# An antibody Fv against a DUF4911 domain protein from a Bacillota bacterium

The antibody covered a largely hydrophobic patch on a DUF4911 domain-containing protein from a Bacillota bacterium, formed by two helical stretches and an adjoining loop and bordered by charged side chains.

Target sequence: MSKDSNKTLYRGEAEILLSVEMSYVAPLKAFLEAEEGLFFMRVNETDKHVRLLIPREEETRARRFLRDLQKIIPFKIVSVNKSIPLN

Starting Fv: VH: QVQLQESGPGLVKPSETLSLTCSVSGASITSNQWIWIRQPAGKGLEWIGRFYEMGIILYNPSLRSRVTMSVDTSKNQFSLKLTSVTAADTAVYYCARLLIGKSFTLYLDYWGQGTLVTVSS VL: DIQMTQSPATLSASVGDRVSITCRASQSIDDYLAWYQQKPGKAPKLLIYKASTLQSGVPSRFSGSGSGSEFTLTISSLQPDDFAIYYCQQSSNVSMTFGQGTKVEIK

Predicted complex (target, then binder):
Amino acid sequence: MSKDSNKTLYRGEAEILLSVEMSYVAPLKAFLEAEEGLFFMRVNETDKHVRLLIPREEETRARRFLRDLQKIIPFKIVSVNKSIPLN
Amino acid sequence: QVQLQESGPGLVKPSETLSLTCSVSGASITSNQWIWIRQPAGKGLEWIGRFYEMGIILYNPSLRSRVTMSVDTSKNQFSLKLTSVTAADTAVYYCARLLIGKSFTLYLDYWGQGTLVTVSS
Amino acid sequence: DIQMTQSPATLSASVGDRVSITCRASQSIDDYLAWYQQKPGKAPKLLIYKASTLQSGVPSRFSGSGSGSEFTLTISSLQPDDFAIYYCQQSSNVSMTFGQGTKVEIK
């Protein structure tokens, strides 16, 4: 594979799905937003998932932060998807 | 030095509401984190609810349906209400400063003297 | 919930003795453990956090060790002022569970 223009390459982002009770979404959002643009968040009220997009180069730091944050906010990490298709 | 002091009625009738206030000196209530903890006679400590920064409140799931906590920044106080009390709620109630260390570890560095609340007919 | 089990429930010792209290967690909590001392009629006092770090103002005869699921609080030379109940507390998850306590009695 070359650096050509046809990109089957994924964006430089990872996707993490969290399971969290709706009452804790606001607290969770507050802590995530305090981390200067590290997390881009979307909430799905139907299935109680929070979808996070993280720069690929920051994935290790982001996952460590989430594991630490679980100590003070109740949520679960459901999946980590390292392949985000380019738009 | 940070000092905390609980106040409120020491006797509460069953089915009524227990109300306590913690007065804080030596630290700003809005710049710190706080917790209510109780200890029934001869038993272990149980957290009730806690304030994180940014106005975030977390309640112990075992008490969540009956507990409300609030802050009065002008008086540098935080408060606890526990509704529908029974004899099982008889305990010494403490307020404390909640310290969030590195990696979000939680521990309690300053405690109030404690106040006994008895639930009795 | 992470269960925290302390042993022994009661420990009788003489002034000058080296004493140890054990705290066991029902799952690994890394080093996210604190120890508290509670004297009769008084509030608990933080002694040690992060398993082994001494809180400011705590006498050096107190020390903590362990990681994972088993932790020890040690008093190297028991003093009359150390008569108290000791509690461990995990901070590895949101439940922030305390042990049931160990009462240290001086003979």
């Amino acid at each position: 594979m070359s650096k050509d223009s046809n990109k089957t390459l994924y964006r430089g982002e990872a996707e993490i799905l969290l399971s969290v009770e709706m009452s804790y979404v606001a607290p969770l959002k507050a802590f995530l937003e305090a981390e200067e643009g590290l997390f881009f968040m979307r909430v799905n009220e139907t299935d109680k998932h929070v979808r996070l997009l993280i720069p690929r180069e920051e994935e290790t730091r982001a996952r460590r932060f989430l594991r630490d944050l679980q100590k003070i906010i109740p949520f679960k990490i459901v999946s980590v998807n390292k392949s985000i298709p380019l738009n | 030095q940070v000092q905390l002091q609980e106040s409120g009625p020491g006797l509460v009738k069953p089915s009524e509401t227990l109300s306590l206030t913690c007065s804080v000196s030596g630290a700003s209530i809005t710049s710190n984190q706080w917790i209510w903890i109780r200890q029934p006679a001869g038993k272990g400590l149980e957290w009730i609810g806690r304030f994180y920064e940014m106005g975030i409140i977390l309640y112990n799931p075992s008490l969540r349906s009956r507990v409300t906590m609030s802050v009065d920044t002008s008086k540098n106080q935080f408060s606890l209400k526990l509704t529908s009390v029974t004899a099982a709620d008889t305990a010494v109630y403490y307020c404390a400063r909640l310290l969030i260390g590195k990696s979000f570890t939680l521990y309690l560095d300053y405690w109030g003297q404690g106040t006994l609340v008895t639930v009795s007919s | 919930d992470i269960q925290m089990t302390q042993s022994p429930a009661t420990l009788s010792a003489s002034v000058g003795d080296r004493v140890s209290i054990t705290c066991r967690a029902s799952q690994s909590i890394d080093d996210y453990l604190a120890w508290y001392q509670q004297k009769p009629g008084k509030a608990p006092k933080l002694l040690i956090y992060k398993a082994s770090t001494l809180q400011s103002g705590v006498p050096s005869r107190f020390s903590g060790s362990g990681s994972g699921s088993e932790f020890t609080l040690t008093i190297s030379s028991l003093q009359p002022d150390d008569f108290a109940i000791y509690y461990c507390q995990q901070s590895s998850n949101v439940s922030m569970t305390f042990g049931q306590g160990t009462k240290v009695e001086i003979k």

All structures and gains or losses in binding came from computation, and none was checked by experiment. Binder residues carry H: (heavy chain) or L: (light chain) and are numbered sequentially along each chain; unprefixed residues belong to the target. Each variant was built on, and compared with, the best design up to that point, called the template.

## The CDR-L1, CDR-L3 and CDR-H3 loops around Lys71

The first variant combined L:p.Tyr32Leu in CDR-L1 with L:p.Ser92Asp in CDR-L3. The tyrosine had lain against Lys71 and hydrogen-bonded to it, while the serine only grazed that lysine. The variant was predicted to bind more weakly. Leucine kept the contact but could not form the hydrogen bond, a plausible cost beside a charged amine, and the aspartate remained peripheral.

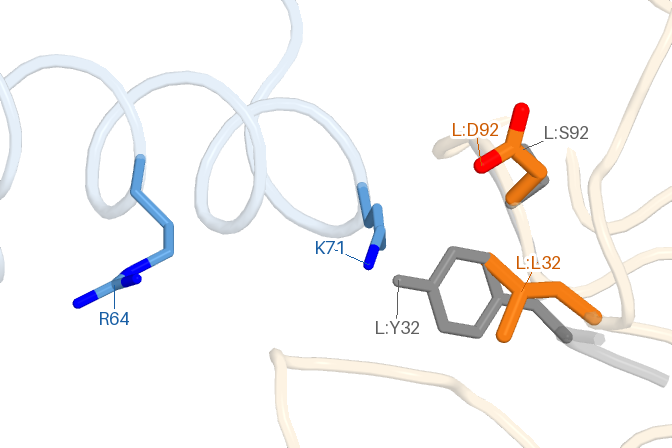
L:p.Tyr32Leu and L:p.Ser92Asp are shown near Arg64 and Lys71, with old side chains gray, new ones orange and target residues blue. In every panel, a dashed line is a polar contact in that particular model; the description keeps to bonds found in a majority of the models.

L:p.Tyr32Leu was next paired with H:p.Ser103Ile in CDR-H3, where the serine's backbone had hydrogen-bonded to Lys71. Predicted binding was much weaker. No reliable binding arrangement emerged, so contacts could not explain the loss, although both swaps put nonpolar groups beside the lysine.

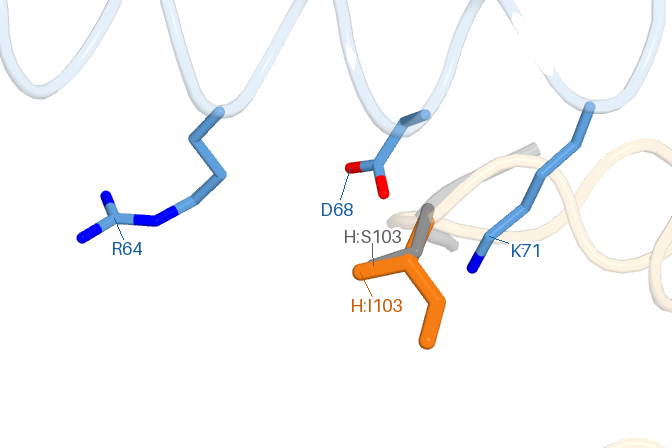
H:p.Ser103Ile is shown with Arg64, Asp68 and Lys71.

H:p.Ser103Asn and H:p.Phe104Leu changed that same serine and its neighbour, whose ring had rested on Phe65, Asp68, Leu69 and Ile72. This pair was predicted to bind more weakly. Asparagine kept the backbone bond and reached Asp68, and H:Thr105 met Lys71, but leucine fell short of Phe65. H:Met54 also left Phe31, and L:Tyr32 lost its hydrogen bond. Poorer filling of the hydrophobic patch may have contributed.

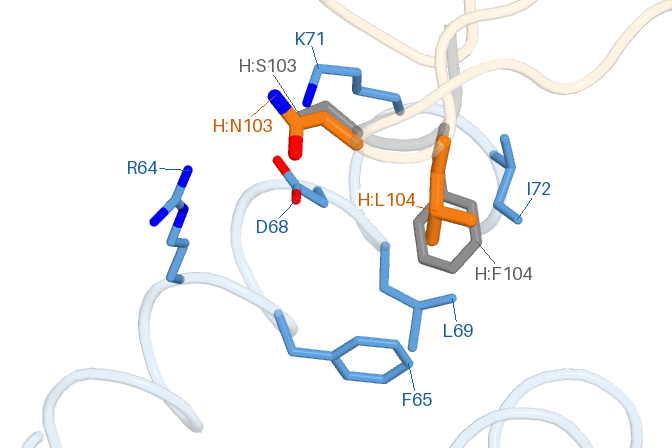
H:p.Ser103Asn and H:p.Phe104Leu appear with Phe65, Asp68, Leu69, Lys71 and Ile72.

## CDR-H2 beside Phe31 and Ile72

H:p.Tyr52Trp came with H:p.Leu58Arg. The tyrosine had touched Phe31, Ile72 and Ile73 and hydrogen-bonded to the Ile72 backbone; the leucine had covered Tyr24 and Pro74. The model predicted far weaker binding and could not place the antibody with confidence. Either the larger ring or the added charge might have disturbed this nonpolar surface.

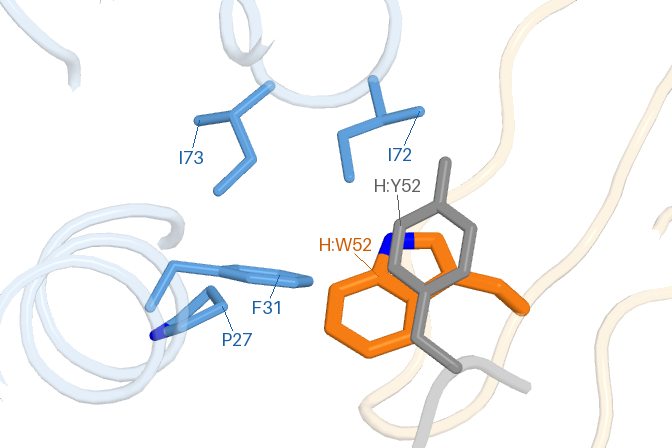
H:p.Tyr52Trp is drawn with Pro27, Phe31, Ile72 and Ile73.

H:p.Tyr52Phe removed only the hydroxyl from that tyrosine, and L:p.Ser92Thr enlarged the serine at the fringe of Lys71. This variant was predicted to bind much more weakly, with no dependable model of the complex. Loss of the hydroxyl's bond to Ile72 was a reasonable suspect, though the threonine could not be cleared.

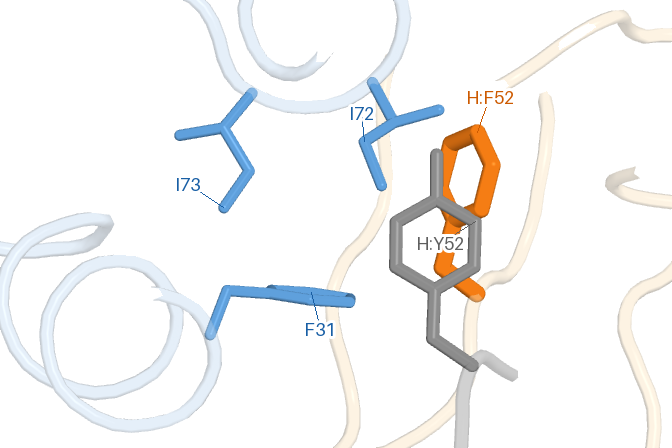
H:p.Tyr52Phe is shown beside Phe31, Ile72 and Ile73.

## The Lys71 to Pro74 stretch

H:p.Ser103Thr, at the serine bonded to Lys71, was combined with L:p.Val94Ala in CDR-L3. The valine had touched Ile72 and Pro74 and shared a backbone-to-backbone hydrogen bond with Lys71. Predicted binding was about the same, and the template stayed. Both backbone bonds survived, which probably explained the tolerance. Threonine also reached Asp68, alanine added Ile73, and H:Leu58 met Pro27.

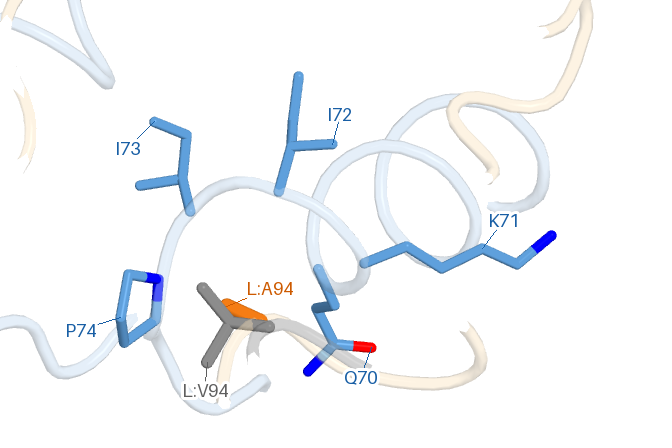
L:p.Val94Ala is shown against the stretch from Gln70 to Pro74.

L:p.Tyr32Asp and L:p.Ser92Asp replaced the tyrosine hydrogen-bonded to Lys71 and the serine that skimmed it. The result was predicted to bind more tightly and became the template. L:Asp32 formed a salt bridge with Lys71, L:Asp92 stayed marginal, and L:Val94 picked up Ile73. This variant differed from the first only at L:32, so aspartate outperformed leucine there, probably by complementing the lysine's charge.

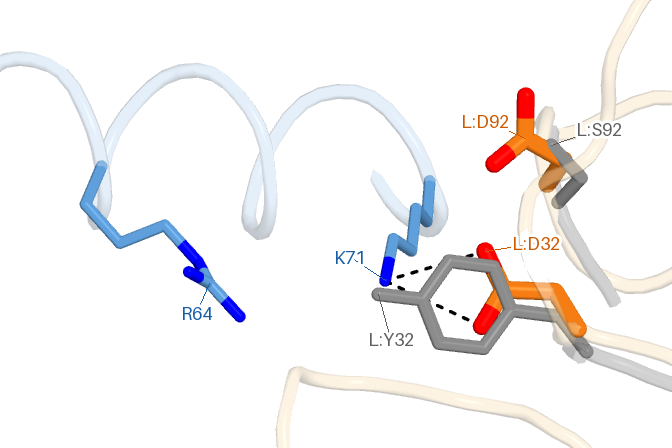
L:p.Tyr32Asp and L:p.Ser92Asp are drawn with Arg64 and Lys71.

On the new template, H:p.Tyr52Trp was joined by L:p.Ser91Thr in CDR-L3. Here the tyrosine had contacted Ile72 and Ile73 and bonded to the Ile72 backbone, while the serine scarcely reached Lys71. Weaker binding was predicted. Tryptophan lay against Phe31 instead, and threonine remained at the margin. H:Arg50 gained a hydrogen bond to the Lys71 backbone, but L:Val94 lost its own, suggesting that the larger ring had shifted the fit.

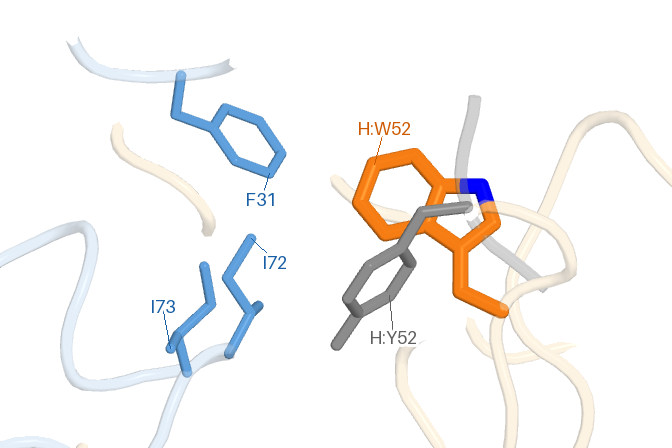
H:p.Tyr52Trp appears with Phe31, Ile72 and Ile73.

## The hydrophobic patch from Tyr24 to Ile72

H:p.Tyr52Ile and H:p.Phe104Leu replaced both aromatic residues flanking Ile72, the one bonded to its backbone and the one extending to Phe65, Asp68 and Leu69. The pair was predicted to bind far more weakly. Isoleucine only brushed Ile72 and Ile73, and leucine kept just Asp68 and Leu69. These smaller side chains apparently left Ile72 poorly enclosed and without its bond to H:52.

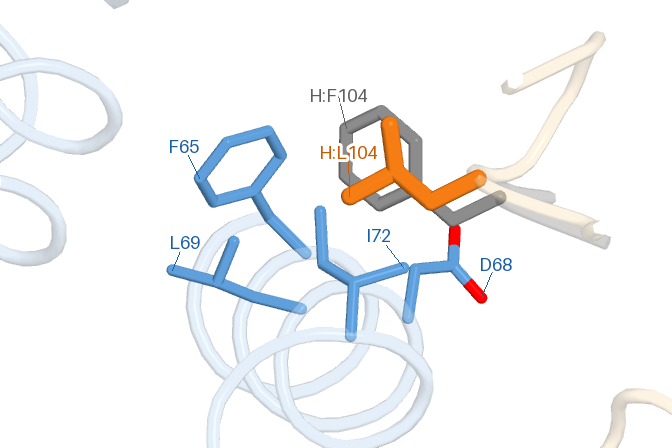
H:p.Phe104Leu is shown with Phe65, Asp68, Leu69 and Ile72.

H:p.Met54Leu changed the CDR-H2 methionine lying over Ala30 and Phe31, while L:p.Asp32Gln replaced the salt-bridging partner of Lys71. The prediction was for weaker binding. Leucine held no consistent contact with the target, glutamine touched Lys71 with a neutral hydrogen bond, and L:Val94 lost Ile73. Shorter reach at H:54, the change at L:32, or both could have been responsible.

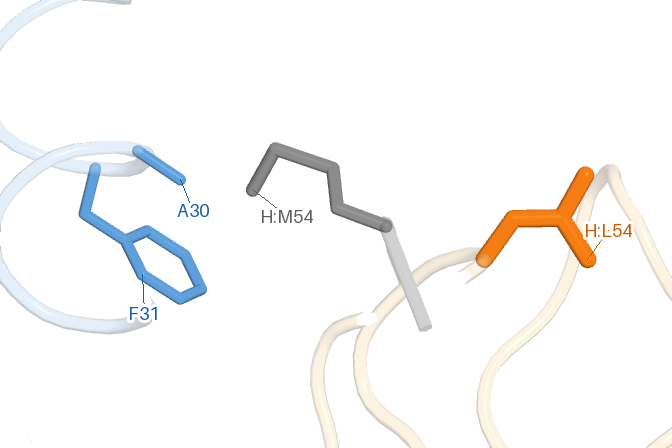
H:p.Met54Leu is drawn beside Ala30 and Phe31.

H:p.Leu58Arg was then tried with L:p.Asn93Arg in CDR-L3. The leucine had rested on Tyr24, and the asparagine had lightly touched Gln70 and Lys71. This variant was predicted to bind much more weakly, and its position on the target was uncertain. Added positive charge may have suited neither the nonpolar surface nor the neighbourhood of the lysine.

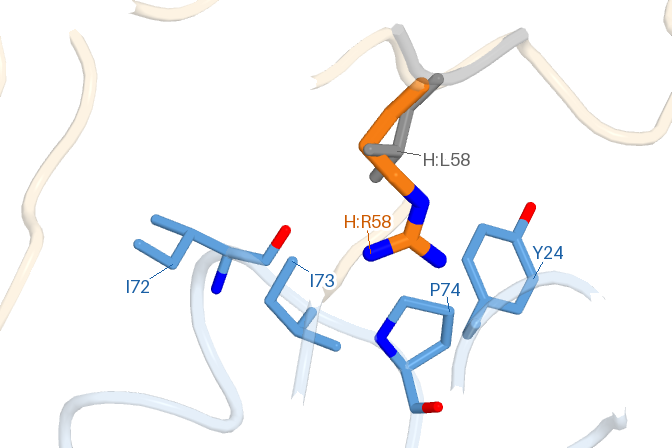
H:p.Leu58Arg, with the variant overlaid on the earlier design's pose, is shown near Tyr24, Ile72, Ile73 and Pro74.

The same two residues, beside Tyr24 and at the edge of Gln70 and Lys71, underwent H:p.Leu58Met and L:p.Asn93Gly. Binding was predicted to be far weaker. Methionine lay on Ile72 and Pro74, and glycine merely skirted Lys71. New hydrogen bonds linked H:Arg50 to the Lys71 backbone and the H:Ile57 backbone to Tyr24. However, H:Tyr52 lost its Ile72 bond and Ile73 contact, and H:Leu106 left Ile72. The rearrangement seemed to sacrifice more than it gained.

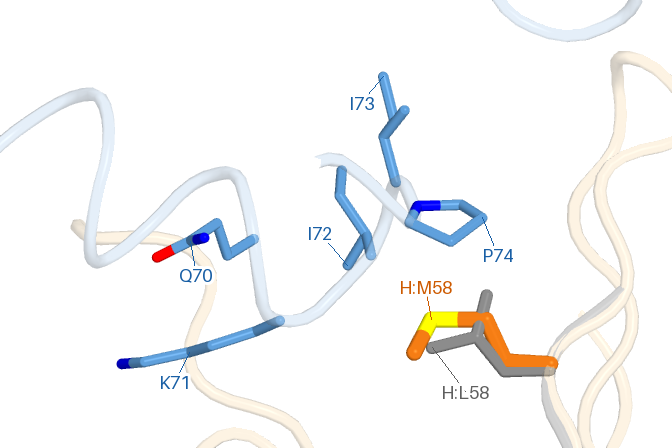
H:p.Leu58Met, with the old binder overlaid on the new pose, is shown along Gln70 to Pro74.

## CDR-H3 and the light chain along the Phe65 to Ile72 helix

H:p.Phe104Val shortened the side chain spanning Phe65, Asp68, Leu69 and Ile72, and L:p.Asp92Thr removed a charge at the periphery of Lys71. Much weaker binding was predicted, without a trustworthy docked structure. Valine probably could not fill the ring's space, in line with the leucine variants, but the swaps were not tested apart.

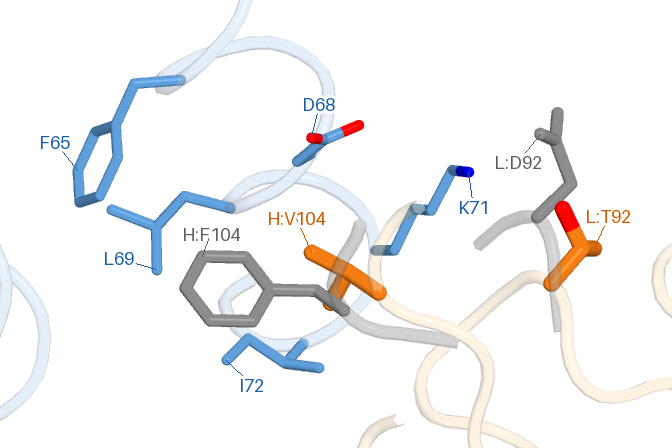
H:p.Phe104Val and L:p.Asp92Thr appear with Phe65, Asp68, Leu69, Lys71 and Ile72.

H:p.Leu106Val trimmed a CDR-H3 residue touching Ile72. It came with L:p.Val94Ala, at the valine that bonded to the Lys71 backbone and contacted Ile72, Ile73 and Pro74. Predicted binding was essentially unchanged, and the template was kept. H:Val106 almost lost Ile72, but alanine retained the old contacts and added a backbone bond with Gln70, while H:Ile56 reached Ala30. Small gains and losses may have cancelled.

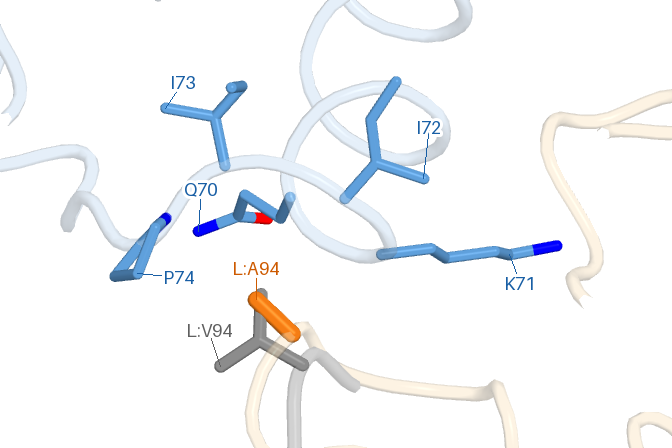
L:p.Val94Ala is drawn with Gln70, Lys71, Ile72, Ile73 and Pro74.

L:p.Asp32Tyr and L:p.Asp92Tyr replaced the aspartate paired with Lys71 and the one lying just within its reach. This variant was predicted to bind far more weakly. L:Tyr32 touched the lysine without a salt bridge or hydrogen bond, L:Tyr92 hardly engaged it, and L:Val94 lost Ile73. Exchanging both negative charges for bulky rings probably suited this basic edge poorly.

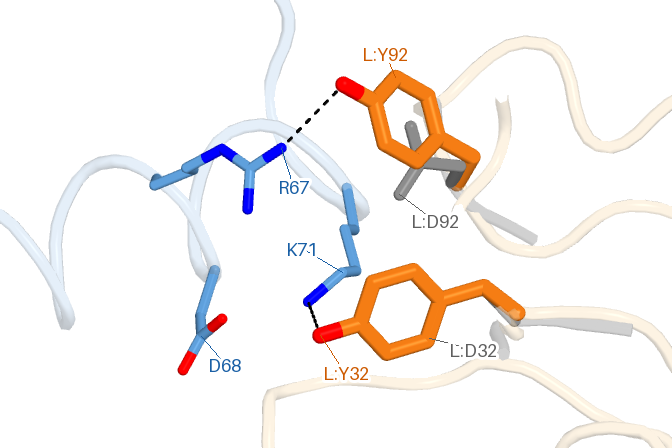
L:p.Asp32Tyr and L:p.Asp92Tyr are shown with Arg67, Asp68 and Lys71.

H:p.Leu106Trp enlarged the leucine against Ile72, and L:p.Asp32Asn neutralised the aspartate that salt-bridged Lys71. The pair was predicted to bind more tightly and became the template. Tryptophan lay against both Lys71 and Ile72 and hydrogen-bonded to the Lys71 backbone. Asparagine still touched the lysine, and H:Ser103 gained Asp68. The indole's added surface and hydrogen bond plausibly outweighed the lost salt bridge, although neither swap was isolated.

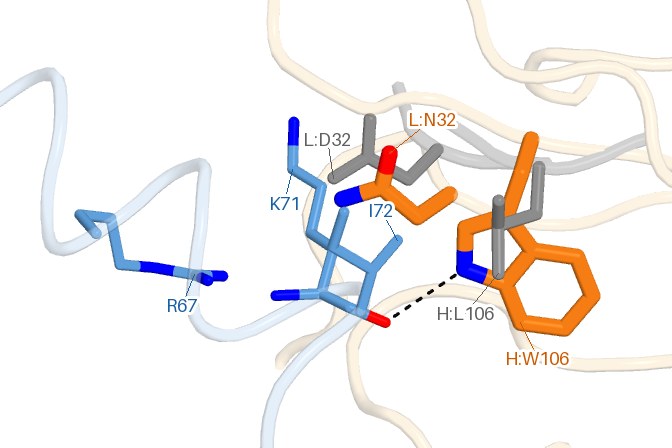
H:p.Leu106Trp and L:p.Asp32Asn are drawn with Arg67, Lys71 and Ile72.

## The whole interface

That last template was the best design overall, differing from the start by H:p.Leu106Trp, L:p.Tyr32Asn and L:p.Ser92Asp. It was predicted to bind far more tightly than the starting Fv. In its modelled interface, which was of moderate confidence, L:Asp92 formed a salt bridge with Arg67.

Final Fv: VH: QVQLQESGPGLVKPSETLSLTCSVSGASITSNQWIWIRQPAGKGLEWIGRFYEMGIILYNPSLRSRVTMSVDTSKNQFSLKLTSVTAADTAVYYCARLLIGKSFTWYLDYWGQGTLVTVSS VL: DIQMTQSPATLSASVGDRVSITCRASQSIDDNLAWYQQKPGKAPKLLIYKASTLQSGVPSRFSGSGSGSEFTLTISSLQPDDFAIYYCQQSDNVSMTFGQGTKVEIK

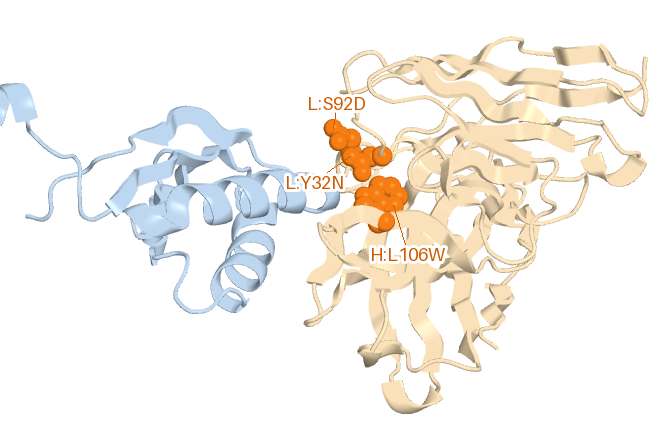
The whole final complex is shown with the target pale blue, the binder pale orange and side chains that differ from the start as orange spheres.

The predictions favored a binder that enclosed Lys71 and Ile72 and hydrogen-bonded to their backbone. That meant tyrosine at H:52, phenylalanine at H:104 reaching toward Phe65, and tryptophan at H:106. Nonpolar H:Met54, H:Ile56 and H:Leu58 covered the helix from Tyr24 to Phe31. H:103 and L:94 bonded to Lys71 through their own backbones and tolerated threonine and alanine, respectively.

Along the basic edge, the predictions favored a compact polar residue, aspartate or asparagine, at L:32, with aspartate at L:92. The salt bridge to Lys71 was dispensable when H:Trp106 was present. Changes to avoid, each judged only within paired swaps, were replacing H:Tyr52 or H:Leu58, shrinking H:Phe104, and placing leucine at L:32, arginine at L:93 or tyrosines at both L:32 and L:92.